User: Which surface does this minibinder cover on its target, a PepSY domain-containing protein from Plesiomonas?

Target: MASQTGADPLPELELDDDVQDTALAATQAGLIQPYSLLLQQVERDLNGRIIEVELDEDDGVWEYELKLLGAANNVIKVKYNATTLKILKIKGHDLDSVLRHGVDLSQLDD

Starting binder: QPRRKLRLVKAMPKRMRRILAAGYVAVQDVYREKKDARIRMMAVDALFDLGSERITFEEFIRRIEALYAAQ

Folding the sequences together gives this model.
Amino acid sequence: MASQTGADPLPELELDDDVQDTALAATQAGLIQPYSLLLQQVERDLNGRIIEVELDEDDGVWEYELKLLGAANNVIKVKYNATTLKILKIKGHDLDSVLRHGVDLSQLDD
Amino acid sequence: QPRRKLRLVKAMPKRMRRILAAGYVAVQDVYREKKDARIRMMAVDALFDLGSERITFEEFIRRIEALYAAQ
């Protein structure tokens, strides 16, 4: 019935422990690319359905960590640099069926 | 005018907090791309359903993707 504003405001994220979870601040500072751009990049790189996404920081690097299902219901785990949207790590069964043509994994070798 | 809050309590596993952080970023992106109040509310409702474990992350993603496609 009663509208608070002309457009509903974004909910406030409240953390109640001492863990430094600064994902919101990092997003506002441009360190974490928008989720829609991640989805576009995943579609270009991989053939599968996203079933889980986590956002985490490791040694000052923000990462999107994904679980995907390939066409054979094989689970693939992928880490993307959340700033550059480049694949940092990918593992799972039957990766050839998940990697799209032209995906460059040479940075992951060696 | 109080805002809705997504509260991550200490008993919640850190993995779930990271999942909800990703979900929150997805909702922020919906807000940036969609101005329709109903679409925005549907994104927020999906986030709260995810946080209360009424839906899986896969179902959350499907709801968010449908909202990106909505006109």

Advisor: It covers the target's loop from Asp8 to Asp16, the largely acidic strand from Arg49 to Asp56, and a patch around Tyr35 and Ser36. The binder's opening loop follows the target's loop, while its first and third helices meet the strand and patch. All structures and outcomes here are computed predictions, with no experiments behind them.

User: What does Glu58→Phe do? This third-helix glutamate forms a salt bridge with target Arg49, and both packs against and shares a backbone hydrogen bond with target Ile51.

Advisor: The variant ranks about level with the start. Phenylalanine keeps only the packing, suggesting that the polar contacts contribute little.

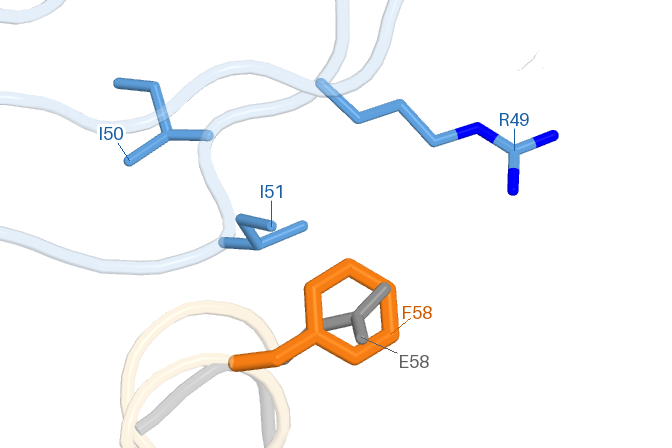
Glu58→Phe beside target Arg49 and Ile51, with the old side chain gray, the new orange and target residues blue. Here and below, any dashes link polar atoms that lie close in one sampled model; the text counts only contacts that most of the models share.

User: What about Arg3→Trp with Arg4→Tyr? In the binder's loop, Arg3 contacts target Pro9 and Leu10, and Arg4 bonds to target Glu12's backbone.

Advisor: The rank hardly moves. Neither ring finds a steady partner, so this tip seems dispensable.

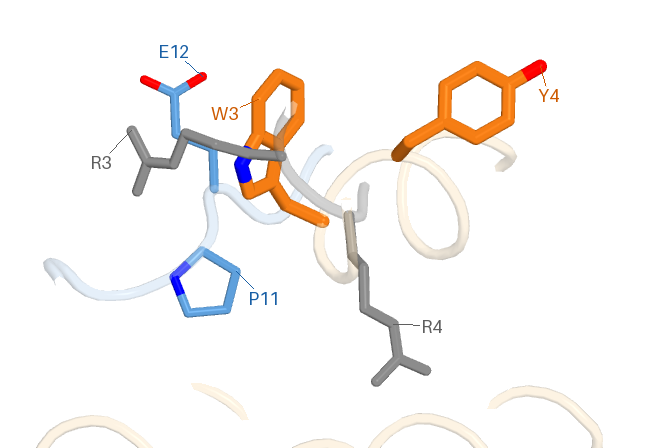
Arg3→Trp and Arg4→Tyr near target Pro11 and Glu12, with the old binder overlaid on the new pose.

User: And Ile19→Tyr with Ala22→Leu in the first helix? Isoleucine lies against target Glu52 and Glu54, alanine against Val53 and Glu54.

Advisor: This pair ranks lower, and the binder cannot be placed reliably. Larger side chains may crowd the strand, though neither swap can be singled out.

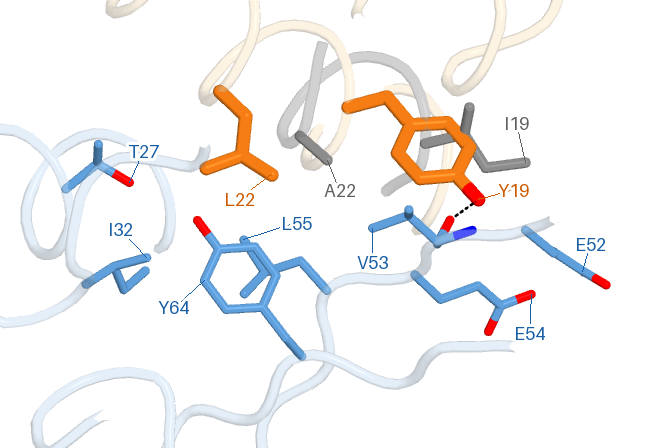
Ile19→Tyr and Ala22→Leu near target Glu52, Val53 and Glu54.

User: Binder Glu65, in the third helix, only grazes target Leu39. How does Glu65→Val fare?

Advisor: About the same, leaving the start as the best design so far. Valine also just brushes Leu39, apparently adding little packing.

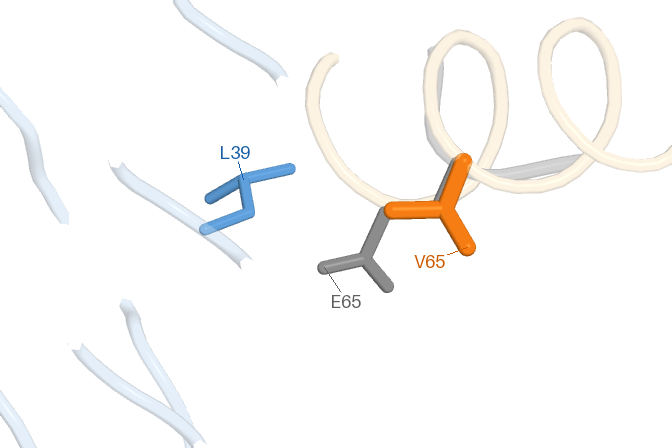
Glu65→Val beside target Leu39.

User: What of Glu33→Gln, at a first-helix position with no steady target contact?

Advisor: It ranks far higher and becomes the best design so far. Gln33 hydrogen-bonds to target Ser36, while binder Asp29 and Glu65 settle against target Pro34 and Leu39, respectively. The new bond probably helps, as may shedding negative charge near an acidic target.

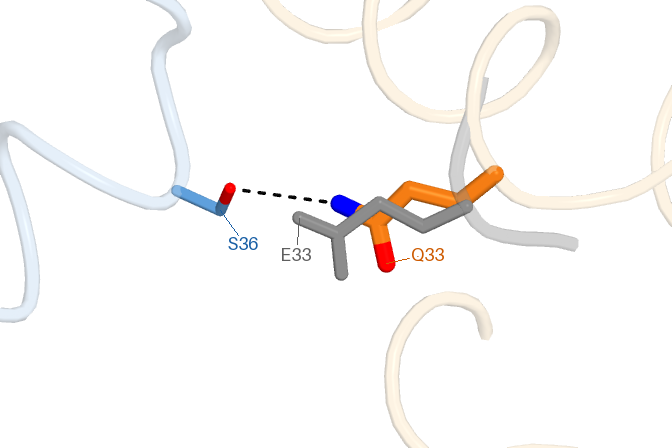
Glu33→Gln beside target Ser36.

User: Suppose Arg18→Tyr comes with Ala37→Lys. First-helix Arg18 rests on target Glu54 and Asp56 and bonds to Leu55's backbone; second-helix Ala37 scarcely reaches target Asp8.

Advisor: The variant ranks far lower. Tyrosine keeps those contacts and lysine packs against Asp8, so the contacts do not explain the drop. Losing a positive charge beside the acidic strand is plausible, but the swaps' effects cannot be separated.

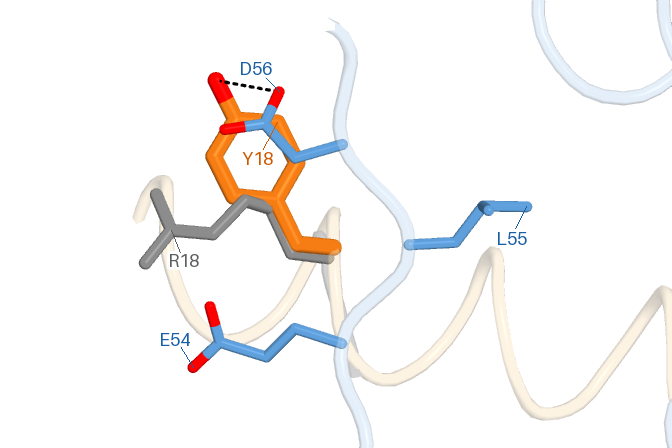
Arg18→Tyr beside target Glu54, Leu55 and Asp56.

User: How about Gln28→Met, where the first helix touches target Leu10?

Advisor: That ranks higher and is carried forward. Methionine keeps Leu10 and adds target Leu24 and Thr27, probably covering this mostly nonpolar patch more fully.

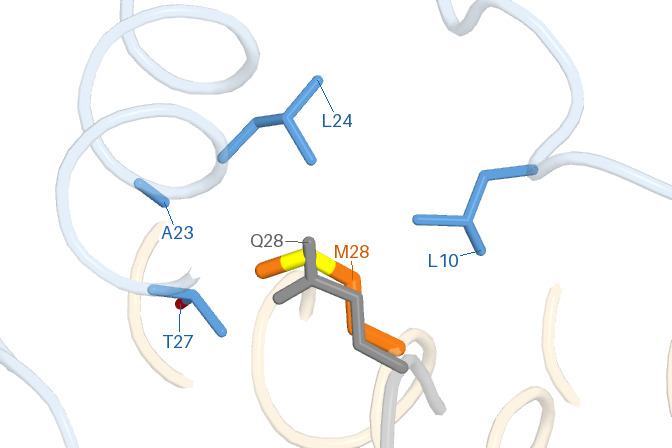
Gln28→Met among target Leu10, Leu24 and Thr27.

User: What if that methionine changes, Met28→Asp, together with Val25→Ile? The valine touches target Ile32.

Advisor: They roughly tie with the best design so far, so Met28 and Val25 stay. Aspartate still reaches target Leu10 and Leu24, while isoleucine meets target Ala23. Reaching Leu24 may matter more than being nonpolar, or the swaps may offset each other.

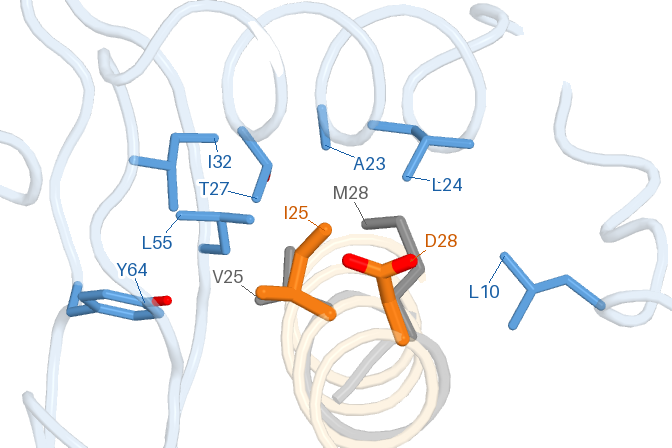
Val25→Ile and Met28→Asp near target Leu10, Ala23, Leu24 and Ile32.

User: Does Gln1→Pro matter? The binder's first residue has no stable partner.

Advisor: The ranking is essentially unchanged. Proline finds no partner either, which likely explains why.

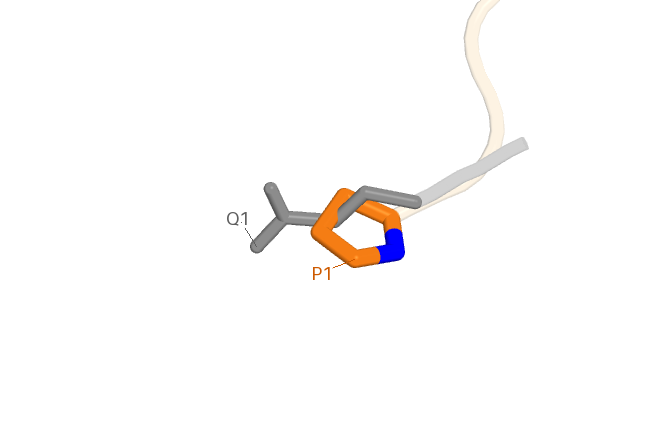
Gln1→Pro, with no target residue close enough to draw.

User: And Ile61→Trp, where the third helix sits against target Ile50?

Advisor: It ranks lower. Tryptophan meets target Tyr35 and Leu39 instead, and binder Glu65 loses its contact with Leu39. The ring may be too bulky to sit where isoleucine does.

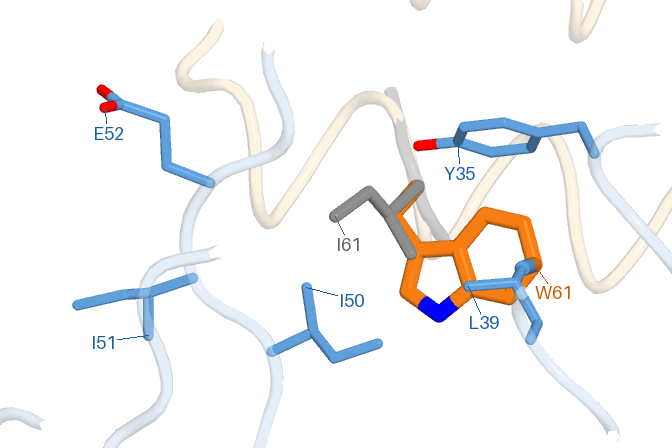
Ile61→Trp among target Tyr35, Leu39 and Ile50.

User: Nearby, binder Phe57 covers target Glu52 and Val53. What happens with Phe57→Ile?

Advisor: The rank holds steady, and Phe57 stays. Isoleucine covers the same residues, so an aromatic ring seems unnecessary.

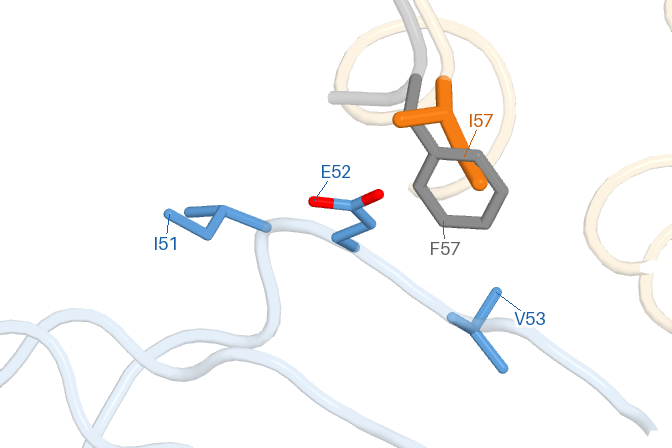
Phe57→Ile beside target Glu52 and Val53.

User: Binder Glu65 now leans on target Leu39. What about Glu65→Arg?

Advisor: This variant ranks higher and becomes the best design so far. Arginine forms a salt bridge with target Glu43. Since valine makes no difference in the starting design, the benefit probably comes from a long, positive side chain rather than just removing the acid.

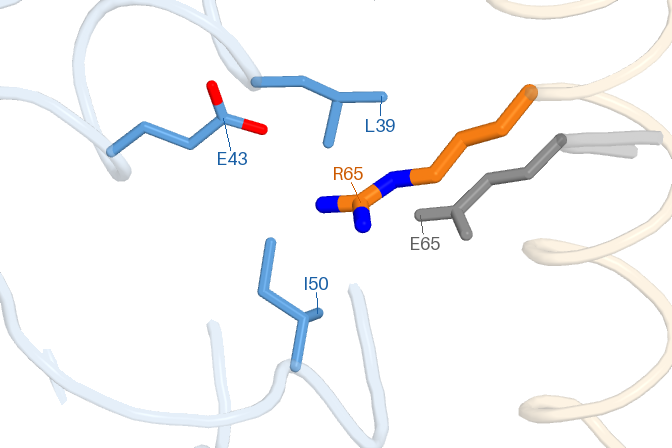
Glu65→Arg near target Leu39 and Glu43.

User: How do Arg15→Tyr and Ala26→Tyr fare in the first helix? Arginine pairs with target Glu52, close to the like-charged Lys67, and alanine touches target Tyr35.

Advisor: They rank far lower, with no dependable placement of the binder. A lost salt bridge, crowding at Tyr35, or both could be responsible.

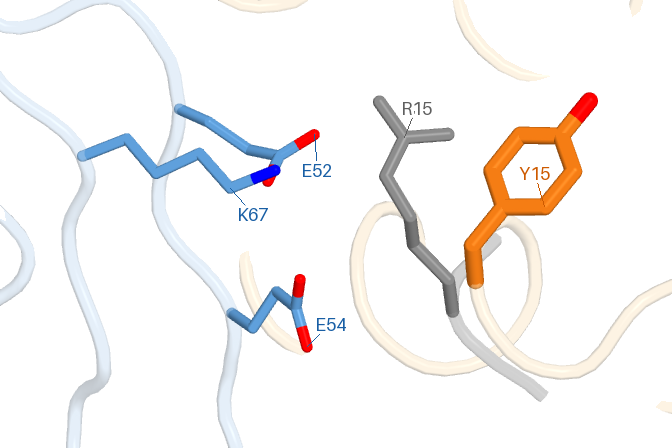
Arg15→Tyr near target Glu52 and Lys67, with the variant overlaid on the earlier pose.

User: What about Ala21→Leu, where the first helix meets target Leu55?

Advisor: There is no clear change in rank, so alanine stays. Leucine keeps Leu55 and adds target Ala23, seemingly too little to matter.

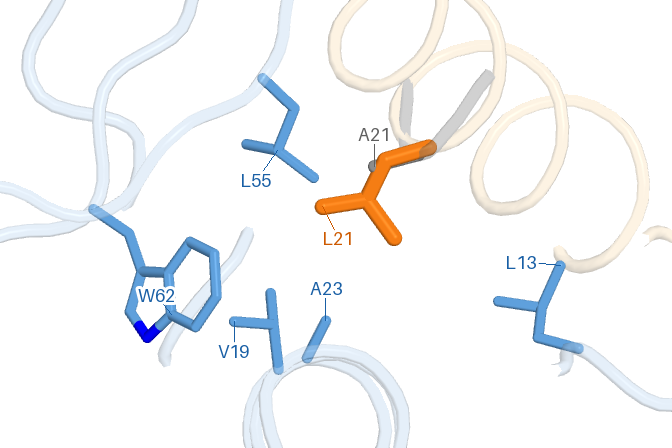
Ala21→Leu near target Ala23 and Leu55.

User: And Ile19→Val, against target Glu52 and Glu54?

Advisor: It comes out about even and is not kept. Valine preserves both contacts, suggesting that a slightly smaller side chain suffices.

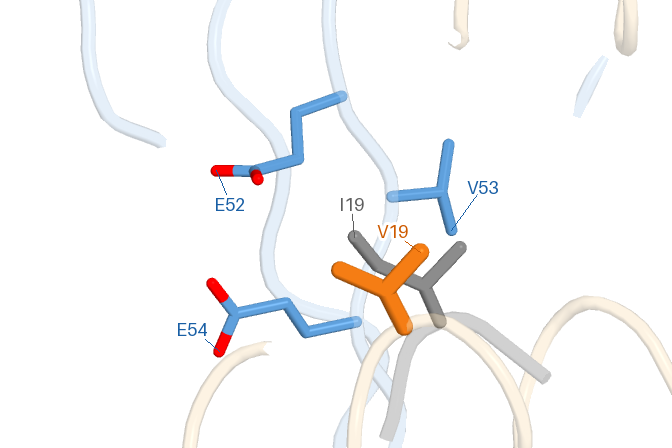
Ile19→Val beside target Glu52 and Glu54.

User: What if Leu8→Asn accompanies Ala21→Leu? The binder's loop leucine touches target Leu15, and the alanine touches target Leu55.

Advisor: Together they rank higher, and both are kept. Asn8 makes a backbone hydrogen bond with target Glu14, and Leu21 contacts target Val19, Ala23 and Leu55. Binder Val9 gains packing against target Leu13 and Leu15 and a backbone bond to Glu14, though binder Tyr24 and Tyr31 lose some loop contacts. Since Leu21 alone changes little, the gain may reflect Asn8 resettling the loop, perhaps with Leu21's help.

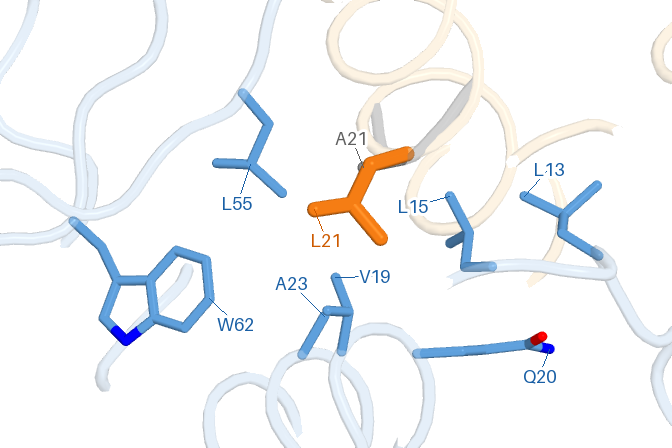
Ala21→Leu among target Val19, Ala23 and Leu55.

User: What does Glu58→Gly do, given that glutamate's bridge to target Arg49 and packing against Ile51?

Advisor: The variant ranks much the same, and Glu58 stays. Glycine makes no lasting contact, again suggesting that this position carries little weight.

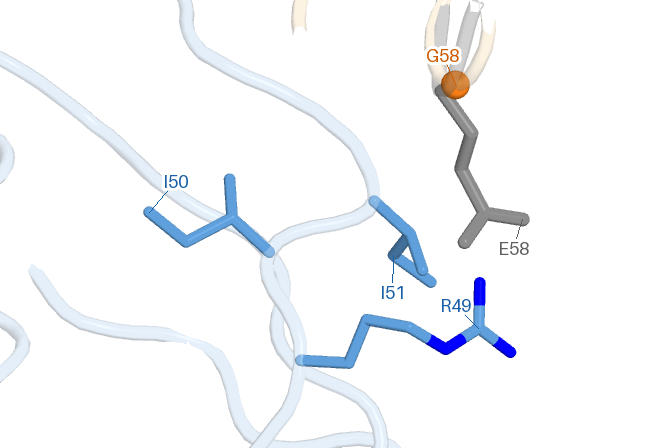
Glu58→Gly beside target Arg49 and Ile51.

User: Which design is best overall?

Advisor: The one combining Leu8→Asn, Ala21→Leu, Gln28→Met, Glu33→Gln and Glu65→Arg. It ranks far higher than the start, with a confidently predicted interface.

Its sequence: QPRRKLRNVKAMPKRMRRILLAGYVAVMDVYRQKKDARIRMMAVDALFDLGSERITFEEFIRRIRALYAAQ

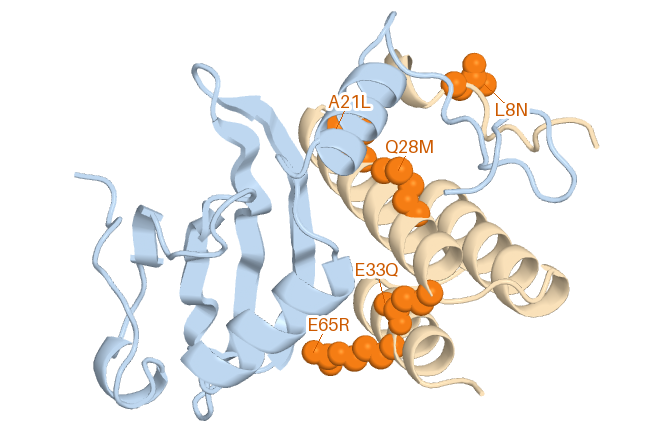
The final complex, with the target pale blue, the binder pale orange and side chains differing from the start as orange spheres.

User: So what does this target want from a binder?

Advisor: The predictions favor a first helix that carries much of the interface: a neutral hydrogen-bonding side chain at binder position 33 for target Ser36, one at 28 that reaches target Leu10 and Leu24, and leucine at 21 when paired with Asn8. The binder's loop follows target Glu12 to Glu14 through backbone bonds.

Positive charge appears to suit the acidic surface. Binder Arg15 and Arg18 pair with the strand's acids, and arginine is favored at 65, although its bridge to target Glu43 is not among the final design's predicted contacts.

Bulk is best avoided where the helices meet the strand and the Tyr35 patch. That means keeping isoleucine at binder position 61 and, on the less certain evidence of paired swaps, compact residues at 19, 22 and 26 and no tyrosine at 15 or 18. Binder positions 1, 3, 4, 57 and 58 appear more forgiving.